The site on this target, a DUF1905 domain-containing protein from Propionibacteriales, poses a mixed chemical problem. Its strands expose backbone groups that can take hydrogen bonds, while nonpolar side chains lie close to acidic ones. The binder, a nanobody, has to accommodate all three. All structures and outcomes here are model predictions, untested by experiment.

Target sequence: MKFTAELLATGKNTAGFEVPEPVVEALGGGARPKVSVTVNGFTFRTSIARMGGRYLLGVSADRRAEAGVAAGDVLEIDVELDTAPRELDLLHTHRAR

Starting nanobody: QVQLVESGGGPVEAGGSLRLSCAASGRIPSNIVMAWFRQAPGKEREFLSVLDFKYDLTSIADSVKGRFTMSRDPAKITVYLQMNGLKPEDTAVYYCAAPGKSRANRINPPEQYDDWGQGTQVTVSS

Modelled complex:
Amino acid sequence: MKFTAELLATGKNTAGFEVPEPVVEALGGGARPKVSVTVNGFTFRTSIARMGGRYLLGVSADRRAEAGVAAGDVLEIDVELDTAPRELDLLHTHRAR
Amino acid sequence: QVQLVESGGGPVEAGGSLRLSCAASGRIPSNIVMAWFRQAPGKEREFLSVLDFKYDLTSIADSVKGRFTMSRDPAKITVYLQMNGLKPEDTAVYYCAAPGKSRANRINPPEQYDDWGQGTQVTVSS
């Protein structure tokens, strides 16, 4: 799922995106979904947290550096639910279904 | 592609307010994003705000945050820029813009926008 948002400074050394409630609902991972996030061509895994009636997706300083983004940038964010048990999917791969 | 027409500019006294409008027509993408920029004489175009029509999500540049607000018409592809507390340094041509069919992940830079309105002049007198 894709949406446009500003990378907000959330504290002195912290930054993140506000995620629209319709995006969180459409993901279908509950109130604290585990997600795979792509921003500026860089993909990482994290969780969306609810705080004060808003959904926030944090981006660590290391991830901001790797993605080449900074607070104040307006970006297209691609978010997907990270639901796969990593080892279980590999063990159950077959064509029957 | 997308045709954009700004309106609502004009002269205004310092401390005053204006509301700019931008109507979009033509081949409008389903996930259209619309932005406001301005260009003062001799300066580069400055990003002001952007609205994602699908999620009704806005971002506003720090330089105008608290004074300018971007919104949309719920029934048509039209965005507004409400400008309050206007100052002489707000004097500029104000542009509405939309990205083309391809856009990069970062959308603040004006070069990411393919479709531009003709601009509307805002002149703030002291």

Numbering runs sequentially along each chain, not by an antibody scheme. Mutated residues always belong to the binder, and the residues they contact belong to the target. Each design is built on and compared with the reference, the best design so far.

## Design 1

Problem: In CDR2, Y55 rests against target M1, F3 and V23, and S59 hydrogen-bonds to E6. What does Y55→S/S59→R do to the complex's strength?

Solution: It is predicted to weaken it, and no reliable pose emerges. Serine probably leaves the nonpolar patch uncovered, though R59 may contribute.

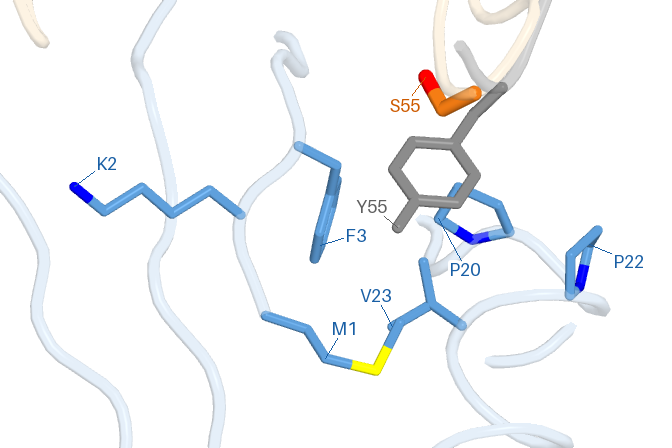
Y55→S overlaid on the reference pose near M1, F3 and V23, with the old side chain gray, the new one orange and target residues blue. In every panel, a dashed line is a polar contact in that particular model; only those that persist from model to model count as bonds in the text.

## Design 2

Problem: In CDR3, I107 touches target T4 and V74 and bonds backbone to backbone with V74. How would you characterise Y55→R/S59→A/I107→L, which also revisits those CDR2 contacts?

Solution: Unfavourable: predicted binding suffers, and placement is uncertain. Charged arginine may suit the nonpolar patch poorly, but no mutation is isolated.

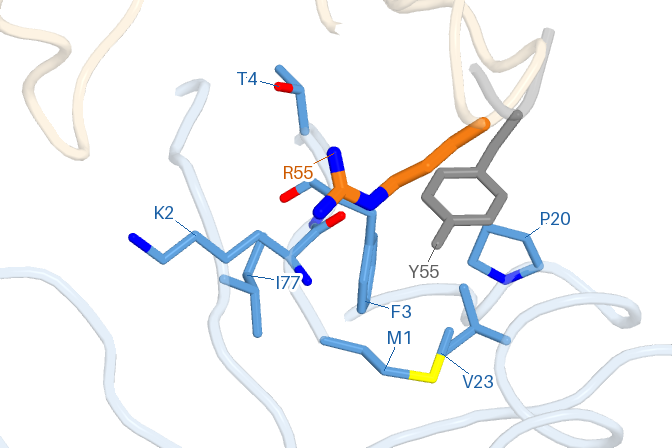
Y55→R overlaid on the reference pose near target M1, F3 and V23.

## Design 3

Problem: Y55 covers the nonpolar patch, and R103 in CDR3 forms a salt bridge with target E76. Should Y55→G/R103→K leave binding intact or change it?

Solution: Expect a change for the worse, with no dependable pose. Lysine keeps the charge, so the missing ring is the likelier cause.

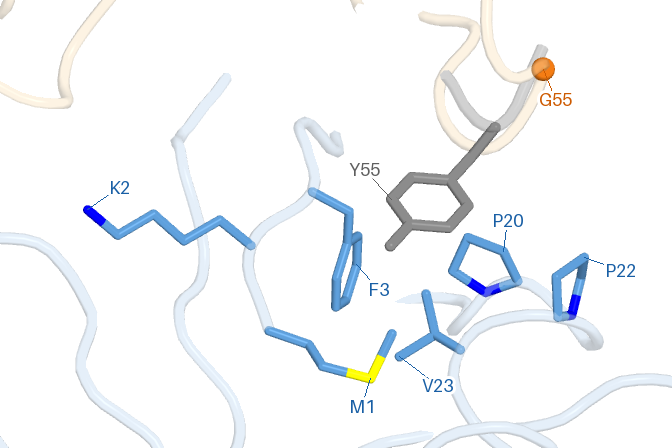
Y55→G overlaid on the reference pose near target M1, F3 and V23.

## Design 4

Problem: P109 in CDR3 makes no lasting target contact. Is the P109→R version a better binder than the reference?

Solution: No, it is predicted to be poorer. Its pose is unresolved, so contacts cannot explain why.

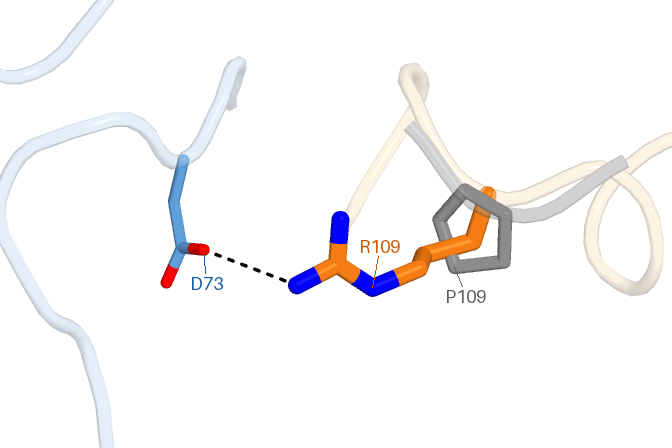
P109→R near target D73.

## Design 5

Problem: Y55 meets target M1, F3 and V23, and S59 bonds to E6. What does Y55→F/S59→I do to the complex's strength?

Solution: Nothing notable is predicted, and the reference stays. F55 touches F3, P22 and V23, while I59 trades the hydrogen bond for contact with T4, A5, E6 and V74. Binder N108 loses its bond to target G72. Gains and losses plausibly cancel.

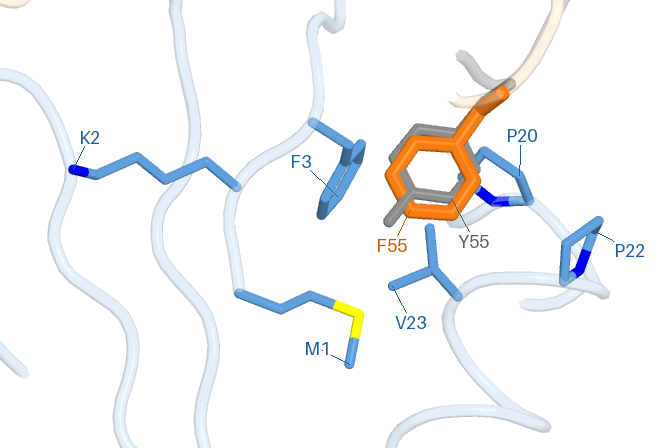
Y55→F near target F3, P22 and V23.

## Design 6

Problem: N105 in CDR3 touches target N40 and bonds backbone to backbone with E76. Y55 covers the nonpolar patch, and I107 meets T4 and V74. How would you characterise Y55→W/N105→G/I107→V?

Solution: Favourable: predicted binding improves, making this the reference. W55 adds P22, A26 and a hydrogen bond to the K2 backbone. G105 and V107 keep their backbone bonds, while binder S59 exchanges its E6 bond for V74 contact. Tryptophan's broad ring and NH donor may drive the gain, though its effect is not isolated.

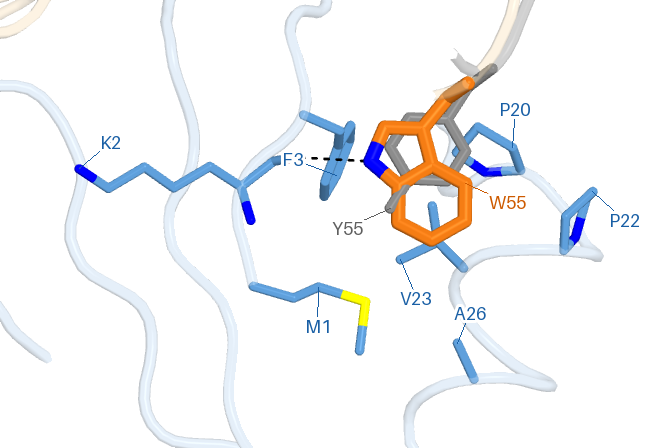
Y55→W near target K2, F3, P22 and A26.

## Design 7

Problem: W55 spans the patch and bonds to target K2, while R103 and G105 hold E76. Should W55→F/R103→Q/G105→V leave binding intact or change it?

Solution: Expect a change for the worse, with placement in doubt. Phenylalanine lacks the donor and glutamine the charge, and valine may crowd the backbone pairing.

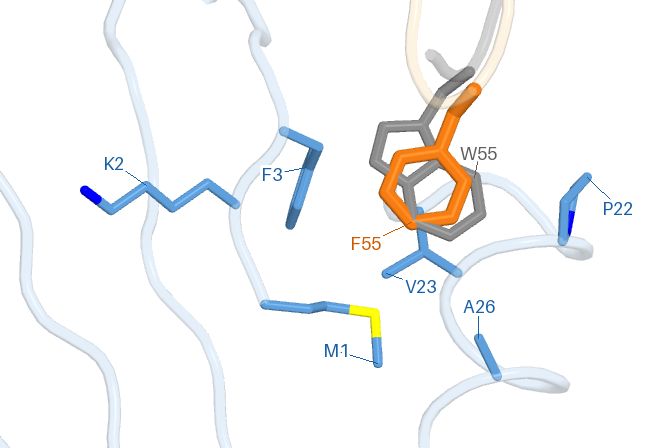
W55→F near target K2, F3 and V23.

## Design 8

Problem: D52 in CDR2 hydrogen-bonds to target T4's side chain and backbone, and R103 pairs with E76. Is the D52→L/R103→G version a better binder?

Solution: No, it is predicted to be far poorer and lacks a credible pose. Neither replacement can make the original polar contacts, which probably matters.

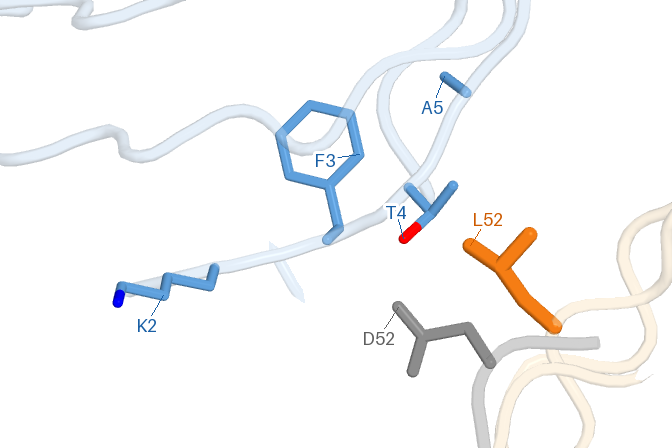
D52→L near target T4.

## Design 9

Problem: R103 and G105 engage target E76, and N108 in CDR3 touches V74 and bonds to its backbone. What does R103→S/G105→Y/N108→K do to the complex's strength?

Solution: It weakens it greatly in the prediction, leaving no settled pose. Lost charge pairing and added bulk may both disturb CDR3's fit along the strand.

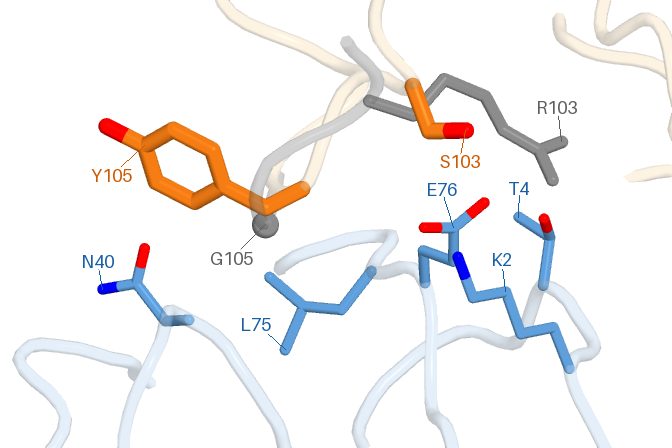
R103→S/G105→Y near target N40 and E76.

## Design 10

Problem: S59 touches target V74. R106 in CDR3 forms a salt bridge with D73, bonds to the G68 backbone and touches L75. How would you characterise S59→T/R106→I?

Solution: Favourable: modelled binding improves, and this becomes the reference. T59 keeps V74, while I106 lies against N40, V69 and D73. Nonpolar contact may outweigh an exposed salt bridge here, though threonine could also help.

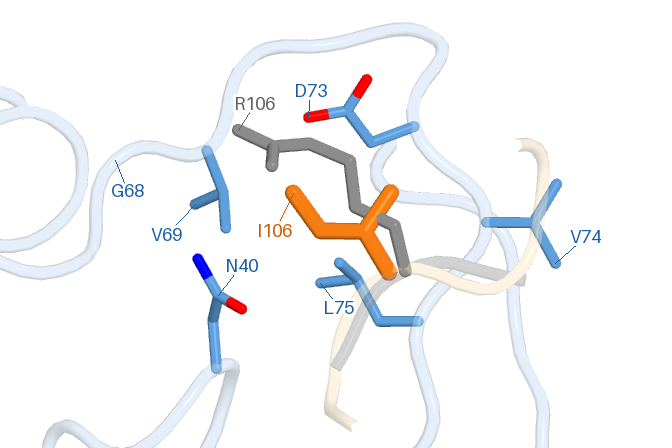
R106→I near target N40, V69 and D73.

## Design 11

Problem: W55 covers the patch, its neighbour L57 touches target F3 and P20, and R103 pairs with E76. Should W55→L/L57→V/R103→N leave binding intact or change it?

Solution: Expect a large change for the worse, without a trustworthy pose. The smaller side chains probably cover less of the patch, and asparagine cannot form the salt bridge.

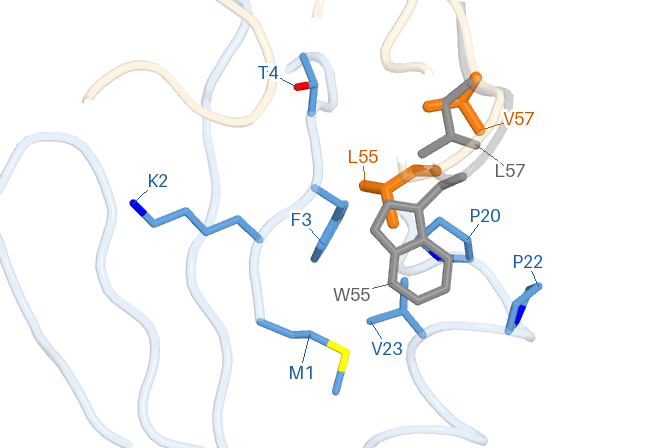
W55→L/L57→V overlaid on the reference pose near target F3, P20 and V23.

## Design 12

Problem: R103 pairs with target E76, and I106 meets N40, V69 and D73. Is the R103→P/I106→V version a better binder?

Solution: No, it is predicted to be poorer. P103 only grazes E76, and V106 contacts D73 and L75 but loses N40 and V69. The missing salt bridge and shorter reach could each be responsible.

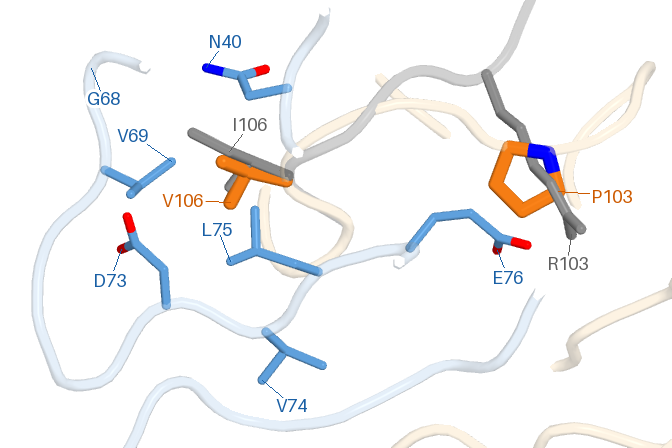
R103→P/I106→V near target V69, D73 and E76.

## Design 13

Problem: G105 bonds to target E76's backbone, while N108 touches D73 and V74 and bonds to V74's backbone. What does G105→S/N108→L do to the complex's strength?

Solution: It is predicted to weaken it sharply, and the pose is unclear. Leucine's side chain cannot hydrogen-bond, a plausible cause, though serine may share the blame.

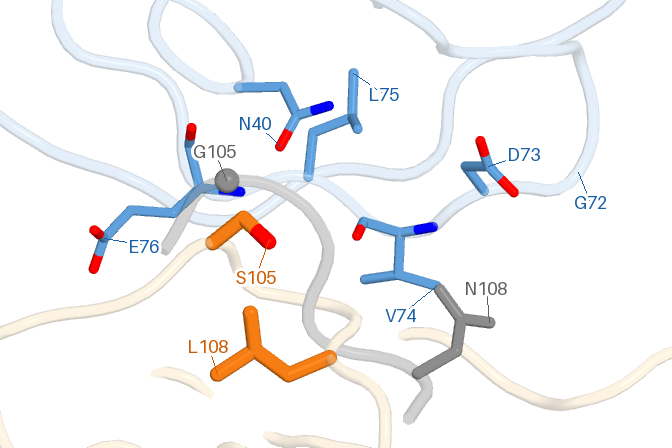
G105→S/N108→L overlaid on the reference pose near target V74 and E76.

## Design 14

Problem: D52 hydrogen-bonds to target T4, and N108 to V74. How would you characterise D52→G/N108→L?

Solution: Very unfavourable: predicted binding suffers badly, with no reliable placement. Both CDR2 and CDR3 lose a polar side chain that probably anchors them.

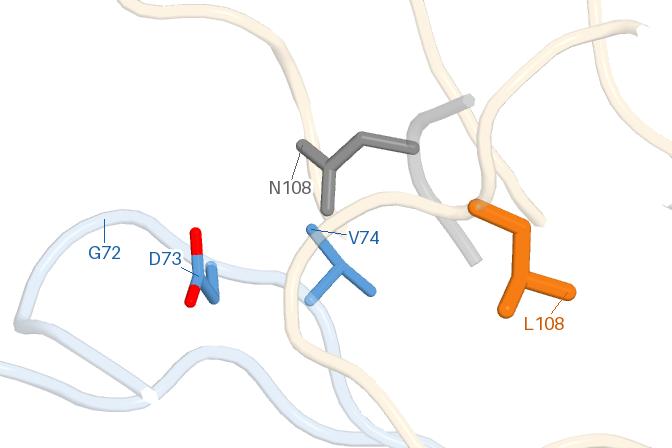
N108→L overlaid on the reference pose near target D73 and V74.

## Design 15

Problem: P109 still has no lasting target contact. Should P109→R leave this reference's binding intact or change it?

Solution: Expect a large change for the better, giving a new reference. R109 forms a salt bridge with target D73. In design 4, binder R106 already claimed that aspartate, so its replacement by isoleucine may have freed D73, although other positions have changed too.

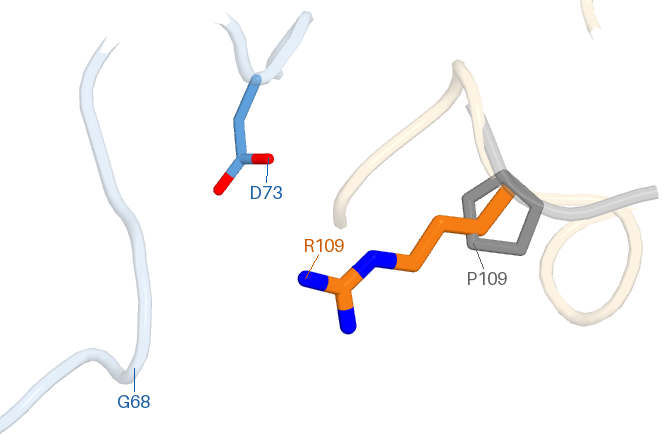
P109→R near target G68 and D73.

## Design 16

Problem: F53 in CDR2 has no persistent target contact, while V107 touches V74 and E76 and bonds to V74's backbone. Is the F53→W/V107→L version a better binder?

Solution: Yes, it is predicted to be better and becomes the reference. L107 keeps those contacts and adds T4 and L75, suggesting a fuller fit. Leucine also appeared in design 2, so that loss may stem from the accompanying mutations. W53 makes no steady contact, leaving its role unexplained.

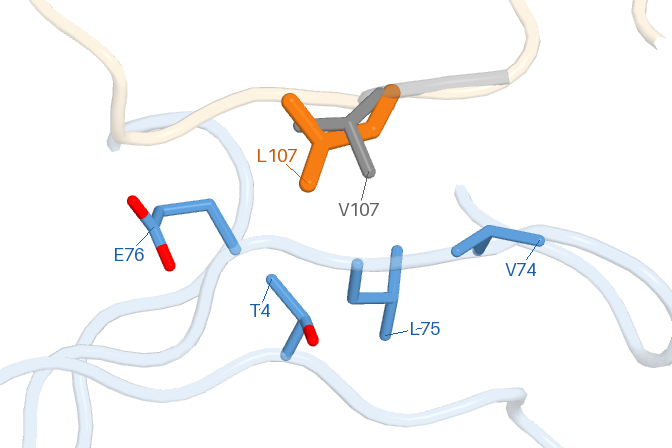
V107→L near target T4, V74, L75 and E76.

## Design 17

Problem: T59 touches target V74. What does T59→Y do to the complex's strength?

Solution: Nothing notable is predicted, so threonine stays. Y59 adds T4, A5, E6 and a bond to T4's backbone, while binder N108 loses its snug contact with V74. The extra contacts bring no evident benefit.

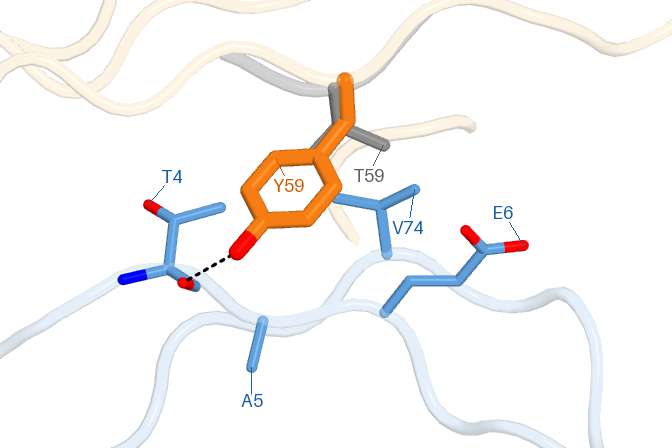
T59→Y near target T4, E6 and V74.

## Design 18

Problem: W55 covers target M1, F3, P22 and V23 and bonds to K2, while N108 bonds to V74. How would you characterise W55→Y/N108→L?

Solution: Very unfavourable: predicted binding suffers greatly. Y55 loses M1 and the K2 bond, and L108 touches D73 and V74 without the hydrogen bond. Losing these backbone anchors is the likely cause.

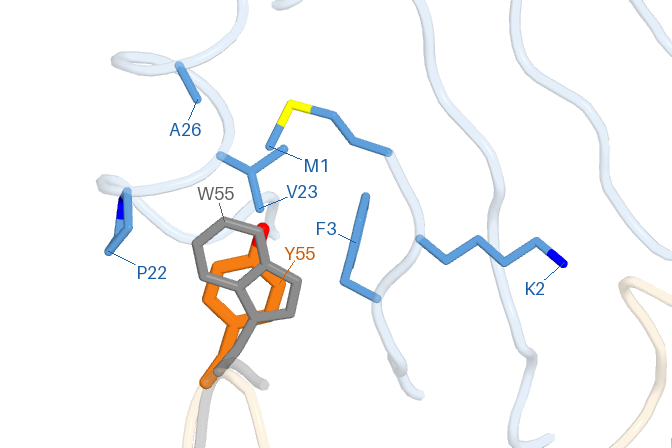
W55→Y near target M1, K2 and F3.

## What the target wants

Design 16 is the best overall, with a confidently modelled interface and far better predicted binding than the start. It carries F53→W/Y55→W/S59→T/N105→G/R106→I/V107→L/P109→R, where position 107 began as isoleucine.

Final nanobody: QVQLVESGGGPVEAGGSLRLSCAASGRIPSNIVMAWFRQAPGKEREFLSVLDWKWDLTTIADSVKGRFTMSRDPAKITVYLQMNGLKPEDTAVYYCAAPGKSRAGILNRPEQYDDWGQGTQVTVSS

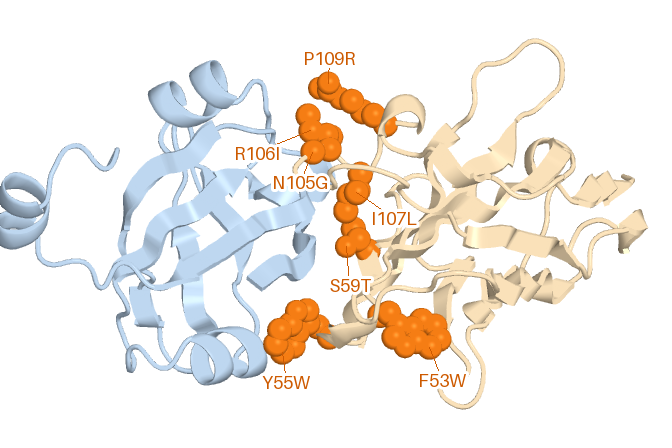
The whole final complex, with the target pale blue, the binder pale orange and side chains that differ from the start as orange spheres.

In CDR2, the predictions favour a large aromatic at binder position 55, ideally tryptophan, covering target M1, F3, P22 and V23 and bonding to K2. D52 supplies hydrogen bonding to target T4, and L57 nonpolar contact with P20. Position 59 tolerates several uncharged side chains and sits with framework F47 against target V74.

In CDR3, they favour backbone pairing from G105 and L107 to target E76 and V74, aliphatic side chains at 106 and 107, asparagine at 108, and R103 facing target E76. Arginine at 109 helps once R106 is gone, although its salt bridge to target D73 is not among the final model's contacts.

The predictions disfavour small or charged residues at 55, bulk at 105, and replacing D52, R103 or N108. These cautions come from combined mutations, so each position's share remains uncertain.